The target is Mut7-C ubiquitin from Desulfallaceae.

Target sequence: MSSTGIFSVDVDLGVVLAKLVKAPGYQKPKITVSLTGPVTICHLVDYLGIPREYISFVTVNSEKKDWASSLGPGDKIILFPYITGG

Starting minibinder sequence: MSAEEAEEVLRELYAIGFSRRGLIRILRRRGLSDRQIRRIMRRFRRIRRAGDMEAFFDLLLSA

Predicted complex (target, then binder):
Amino acid sequence: MSSTGIFSVDVDLGVVLAKLVKAPGYQKPKITVSLTGPVTICHLVDYLGIPREYISFVTVNSEKKDWASSLGPGDKIILFPYITGG
Amino acid sequence: MSAEEAEEVLRELYAIGFSRRGLIRILRRRGLSDRQIRRIMRRFRRIRRAGDMEAFFDLLLSA
Repeated sequence: MSSTGIFSVDVDLGVVLAKLVKAPGYQKPKITVSLTGPVTICHLVDYLGIPREYISFVTVNSEKKDWASSLGPGDKIILFPYITGG
Repeated sequence: MSAEEAEEVLRELYAIGFSRRGLIRILRRRGLSDRQIRRIMRRFRRIRRAGDMEAFFDLLLSA
């Protein structure tokens, strides 16, 4: 696991969260993000500018992960939003 | 179902707006029996109302 180099991750935001992205160029449902490690899920979400309260849970490579979990090269990240208006 | 399948079901549901009929159709396409689908749908209304997508993911994993 590289902790200091440049690496990329794939992030599936979906349509809902993509609209909340503050970072230019990342307002799409599926994005690839270049990162310089070490980076956690929390840092990634802050970088994208998505308010954390809109995200219900996260998977990385199909495993539920904590916000403090570290990211690595080629990770497949899915952010699952809350559904409001029930 | 597997975690990957559960992720795919959730992504399909987000795309179609979390409809009851849409969920039933998705689950049938994935080969779940009528009994399995009824078990999921008994919990779906409460989970959907609460917006508790992690609970729904866990429900799908257990089905």

All structures here are computed, and every effect on binding is a prediction drawn from them rather than a measurement.

The first step substitutes R11H and F18W in the binder, and is thought to leave it about as able to bind the target as before. R11, on helix 1, forms a salt bridge with target D12 but sits near the like charge of target K30. H11 gives up both to rest against target I78, while loop residue W18 lies on target I83 as F18 did. Binder G51 gains a backbone hydrogen bond to target I83, but binder Y14 loses its contact there and its hydrogen bond to target P81. These changes may cancel, and the starting design remains the incumbent.

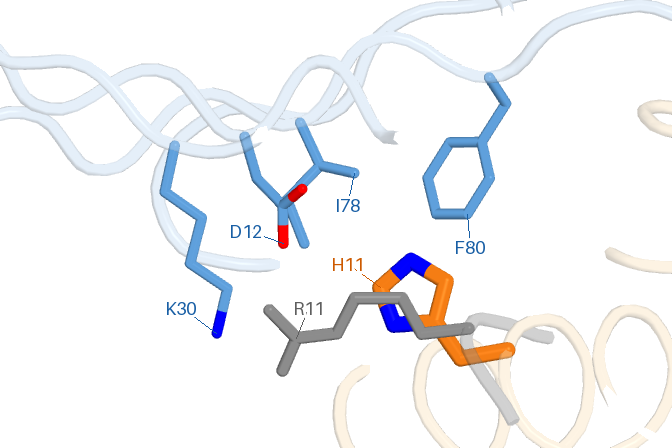
R11H beside target D12, K30, I78 and F80, with the old side chain in gray, the new one in orange and target residues in blue. Throughout, dashed lines are the polar contacts of just the one model drawn; the description keeps to bonds found in a majority of the models.

Under E4M, F18Q and F57L, predicted binding is far worse. Binder F18 covers target I83, and binder F57, on helix 4, lies against the target's own F57 and K64, whereas E4 only grazes target S62. The variant cannot be placed reliably on the target, perhaps because it loses aromatic surface at both sites.

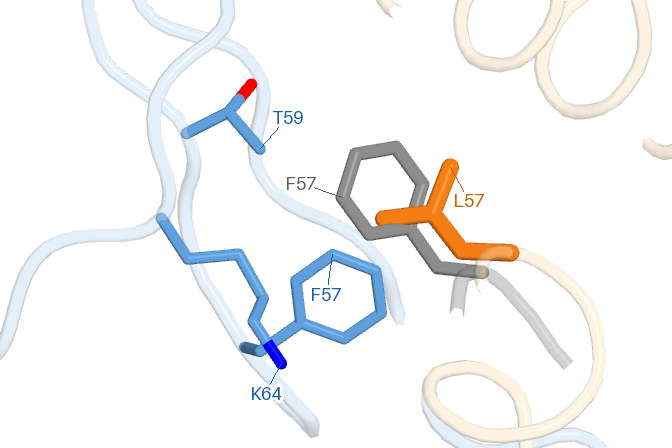
Binder F57L beside target F57, T59 and K64.

The E7S, L10Q variant is predicted to be a much weaker binder than the incumbent. On helix 1, E7 hydrogen-bonds to target T59 and S62 and lies across target I78 and F80, while L10 meets target F57 and F80. No dependable bound structure emerges, but serine is probably too short for glutamate's job, and glutamine too polar for those rings.

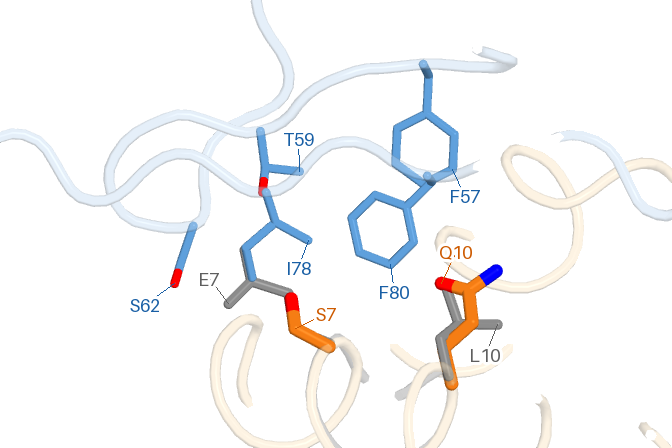
E7S and L10Q with target F57, T59, S62, I78 and F80.

Combining R11N, E54D and F57Y is expected to leave the binder less able to bind. Neutral N11 loses the salt bridge to target D12 and only skims the surface. On helix 4, D54 keeps the bridge to target K64 and adds a backbone hydrogen bond with target S56, and Y57 still meets target F57 and K64. Binder Y14 slips off target I83. The lost bridge is a possible cause, though no substitution is tested alone.

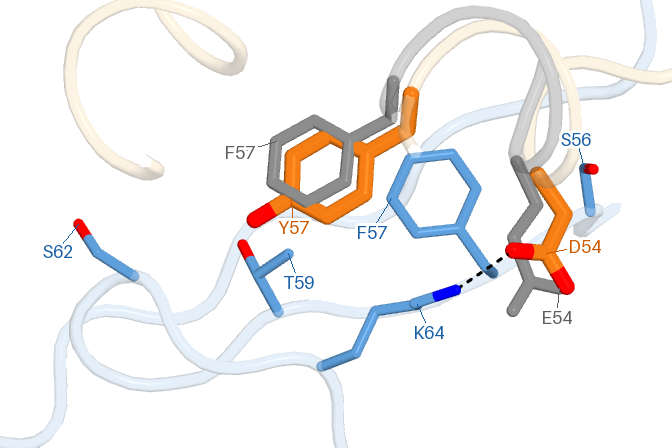
E54D and F57Y with target S56, F57, T59, S62 and K64.

With L10M, R11K and R49V, modeled binding is better. M10 occupies leucine's place against target F57 and F80, and K11 preserves the salt bridge to target D12, still near target K30. Position 49, on helix 3, has no lasting contact as either arginine or valine. The visible gain is that binder M53 now reaches target S56, which does not reveal which substitution helps. All three pass into the new incumbent.

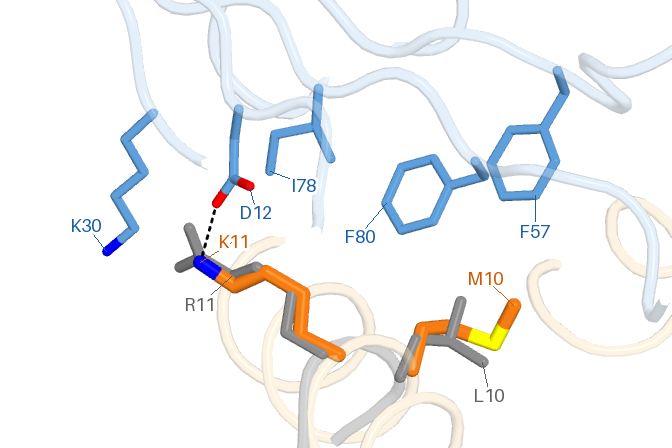
R11K and L10M with target D12, K30, F57, I78 and F80.

The next step, M10L with F57Y, yields a weaker predicted binder than the incumbent. L10 keeps methionine's aromatic partners, but Y57 lacks the contact with target T59 that binder F57 now makes. Binder Y14 also parts from target F80, and binder M53 from target S56. Both variants carrying Y57 fall behind, which hints that its added hydroxyl is unwelcome.

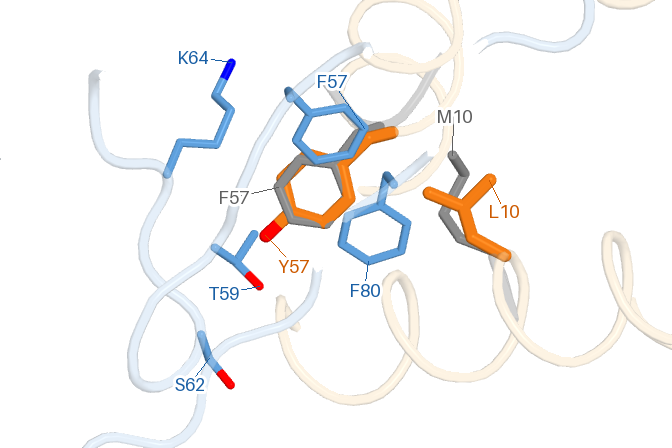
F57Y and M10L with target F57, T59, S62, K64 and F80.

The R48I, F57V variant is thought to be far less able to bind the target. R48, on helix 3, merely brushes target I83, while binder F57 spans target F57, T59 and K64. A short, branched valine probably cannot cover that surface, although the variant's placement is too uncertain to show it.

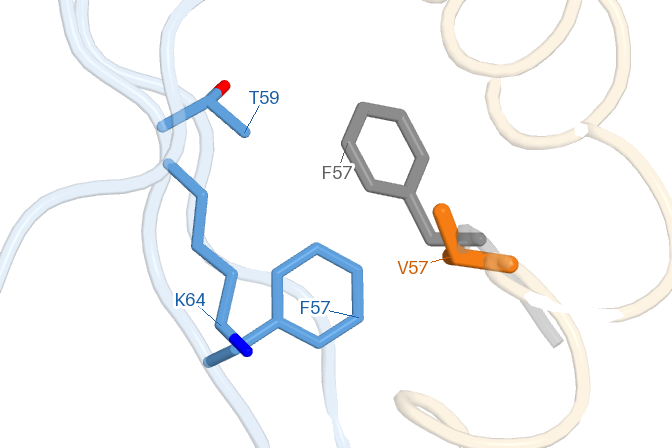
Binder F57V beside target F57, T59 and K64.

Under E4K and M10K, computed binding is much worse, and no clear binding mode remains. E4 is peripheral, but M10 sits against the rings of target F57 and F80. Lysine resembles methionine in length, yet it ends in a charge that is costly to shield from water, a plausible reason for the decline.

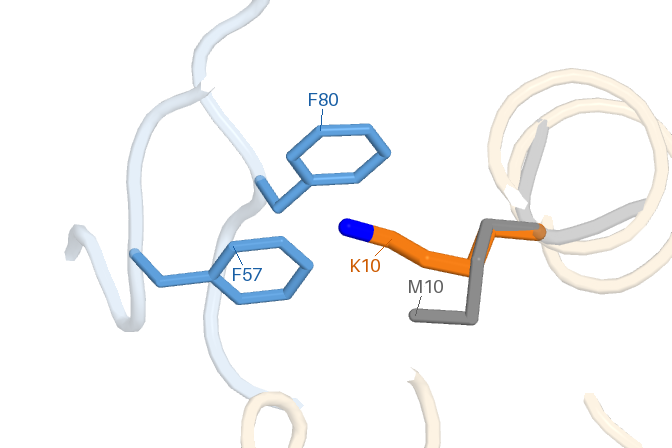
M10K near target F57 and F80, with the variant laid onto the earlier design's pose.

The Y14F, R48L, M53L variant is modeled as a weaker binder than the incumbent. Y14, on helix 1, hydrogen-bonds to the backbone of target P81. F14 has no hydroxyl and loses that bond, trading contact with target F80 for target I83. L48 also settles on target I83, and L53, on helix 4, keeps methionine's partners, target S56, F57 and I83. The added nonpolar contact may not repay the missing hydrogen bond.

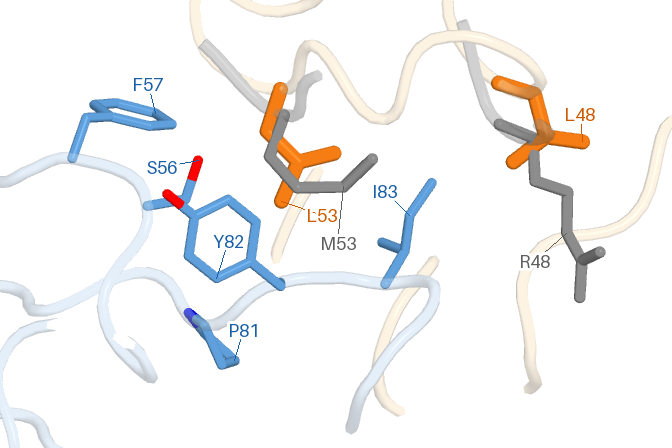
M53L and R48L with target S56, F57, P81, Y82 and I83.

Together, A3E, E7H and F18I are expected to leave the binder far less able to engage the target. In the incumbent, A3 on helix 1 tucks against target S62, E7 bonds to target T59 and S62, and F18 covers target I83. A larger residue at position 3 could crowd the site, and histidine may not reproduce glutamate's bonds. Without a trustworthy complex, these remain guesses.

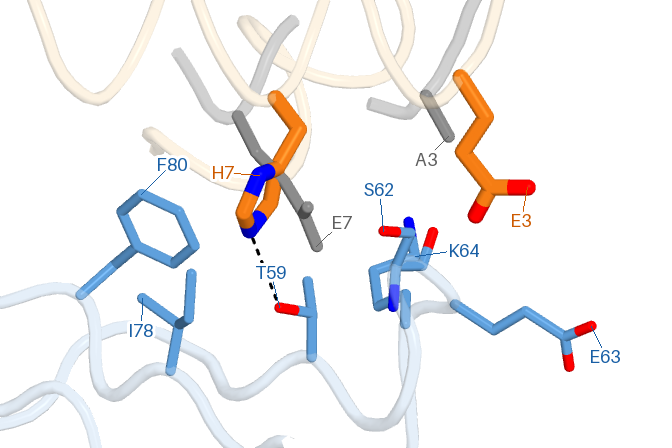
E7H and A3E with target T59, S62, E63, K64, I78 and F80.

With E7N and K11Q, binding is predicted to be worse. N7 still hydrogen-bonds to target T59 and finds the backbone of target S62, but no longer lies on target I78 and F80. Q11 takes over that packing and replaces the salt bridge to target D12 with a hydrogen bond. Since the polar partners are retained, the loss may reflect the missing charges or the shorter reach at position 7.

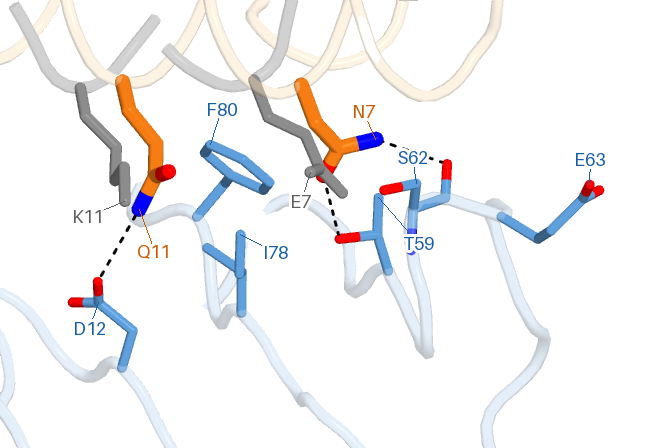
E7N and K11Q with target D12, T59, S62, E63, I78 and F80.

The E4W, F18Y, F57S variant is computed to be a far weaker binder, with no settled position on the target. Small, polar serine replaces the ring that covered target F57, T59 and K64. That fits the other losses at binder position 57, though added bulk near target S62 or a hydroxyl near target I83 could contribute.

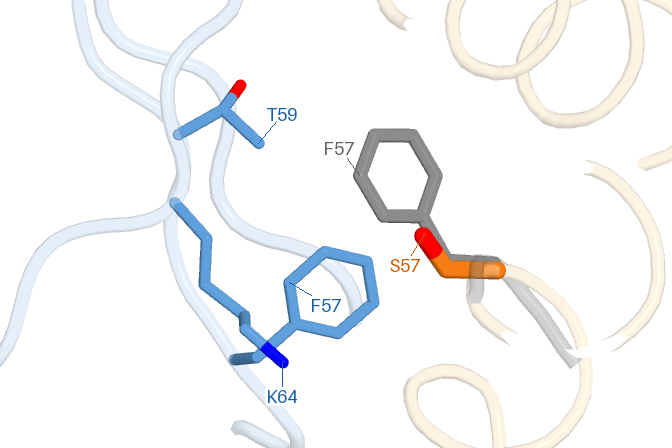
Binder F57S beside target F57, T59 and K64.

Pairing E4Q with E7T is thought to leave the binder much less able to bind. Q4 stays as marginal as E4. T7, however, loses the hydrogen bonds to target T59 and S62 and scarcely reaches target I78 and F80. Binder A3 leaves target S62 and binder M53 leaves target S56, while K11 picks up target I78. Threonine appears too short to anchor this end of helix 1.

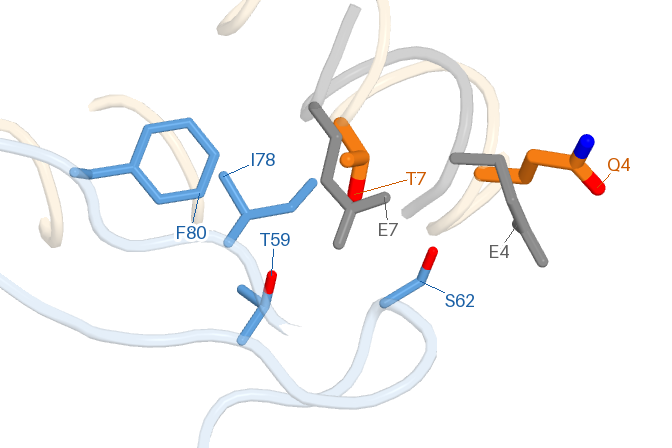
E7T and E4Q with target T59, S62, I78 and F80.

Under E4L and F57V, modeled binding is far worse, and the bound arrangement is uncertain. E4 has little contact to lose, unlike the binder ring lying on target F57, T59 and K64. Valine has now fared badly with different companion substitutions, strengthening the inference that this ring matters.

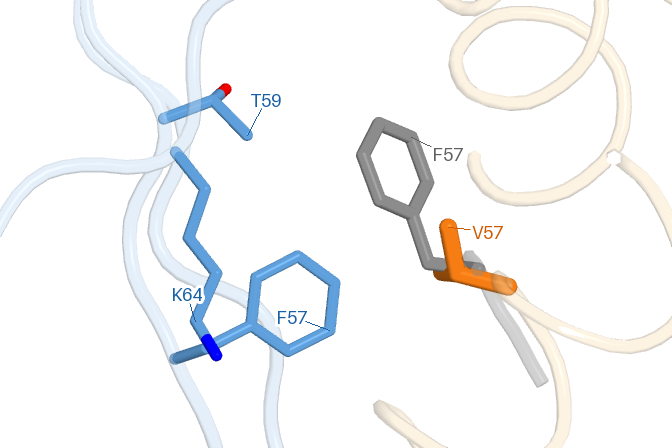
Binder F57V with target F57, T59 and K64.

The M10L, M53A variant is predicted to be a stronger binder than the incumbent. L10 again meets target F57 and F80. A53 gives up target S56 but keeps target F57 and I83, and binder Y14 loses target F80. Meanwhile, binder G51 gains a hydrogen bond from backbone to backbone with target I83. A smaller residue at 53 may let that loop approach, though M53A is not tested alone. This variant becomes the incumbent.

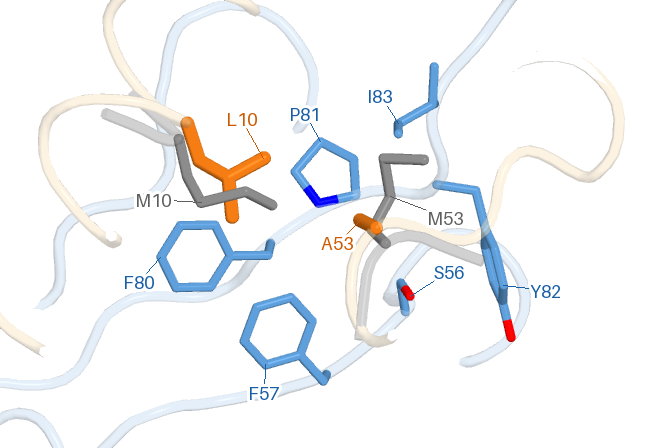
M53A and M10L with target S56, F57, F80, P81, Y82 and I83.

A step combining E4S, K11R and E54A is expected to leave the binder far less able to bind. S4 remains at the fringe near target S62, and R11 keeps the bridge to target D12 while avoiding target K30. A54 retains target F57 and gains a backbone hydrogen bond with target S56, but loses both packing and the salt bridge with target K64. That loss is the likeliest cause.

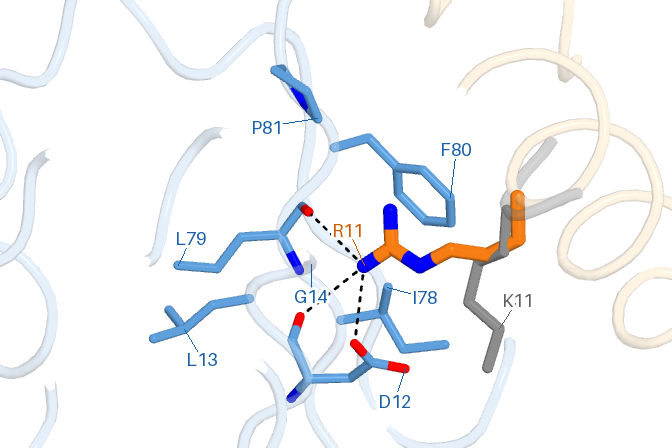
K11R with target D12, L13, G14, I78, L79, F80 and P81.

Under G51S and E54R, predicted binding is worse. S51 still hydrogen-bonds to the backbone of target I83, though glycine's bond between the two backbones is gone. R54 stays on target F57 but, being positive, cannot form a salt bridge with target K64, again suggesting that an acid belongs here. Neither substitution is kept.

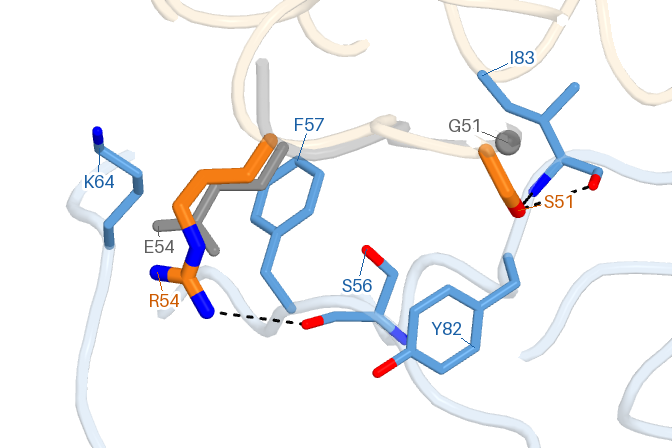
E54R and G51S with target S56, F57, K64, Y82 and I83.

The best design overall carries R11K, R49V and M53A, with position 10 back at leucine. It is predicted to bind far better than the starting design, and its interface is modeled with confidence.

Final sequence: MSAEEAEEVLKELYAIGFSRRGLIRILRRRGLSDRQIRRIMRRFRRIRVAGDAEAFFDLLLSA

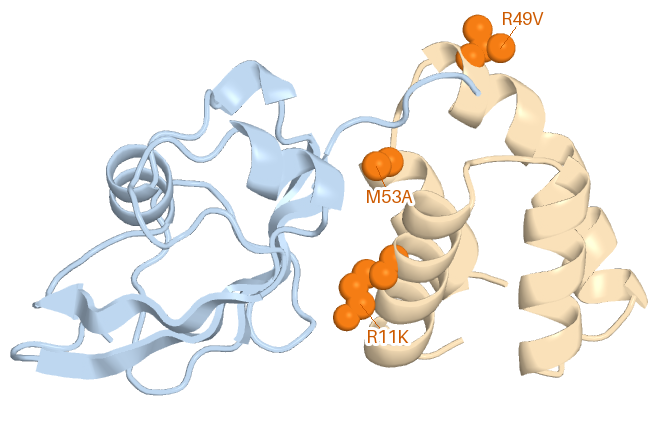
The final complex, with the target in pale blue, the binder in pale orange and side chains that differ from the start as orange spheres.

Because substitutions arrive in groups, the preference at each position is an inference. The predictions favor a binder whose helices 1 and 4 cover target F57 and F80 with nonpolar side chains: leucine or methionine at position 10, and phenylalanine at 57. Around these, they favor glutamate at 7 for target T59 and S62, a positive residue such as lysine at 11 for target D12, and tyrosine at 14 for the backbone of target P81. Binder E54 pairs with target K64, as does D58, which is never varied. Target I83 is met by binder F18, the backbone of G51 and a small alanine at 53. The contacts do not explain any benefit from V49.

The predictions disfavor shorter residues or histidine at binder position 7, polar or charged residues at 10, smaller side chains or tyrosine at 57, and removal or reversal of the negative charge at 54.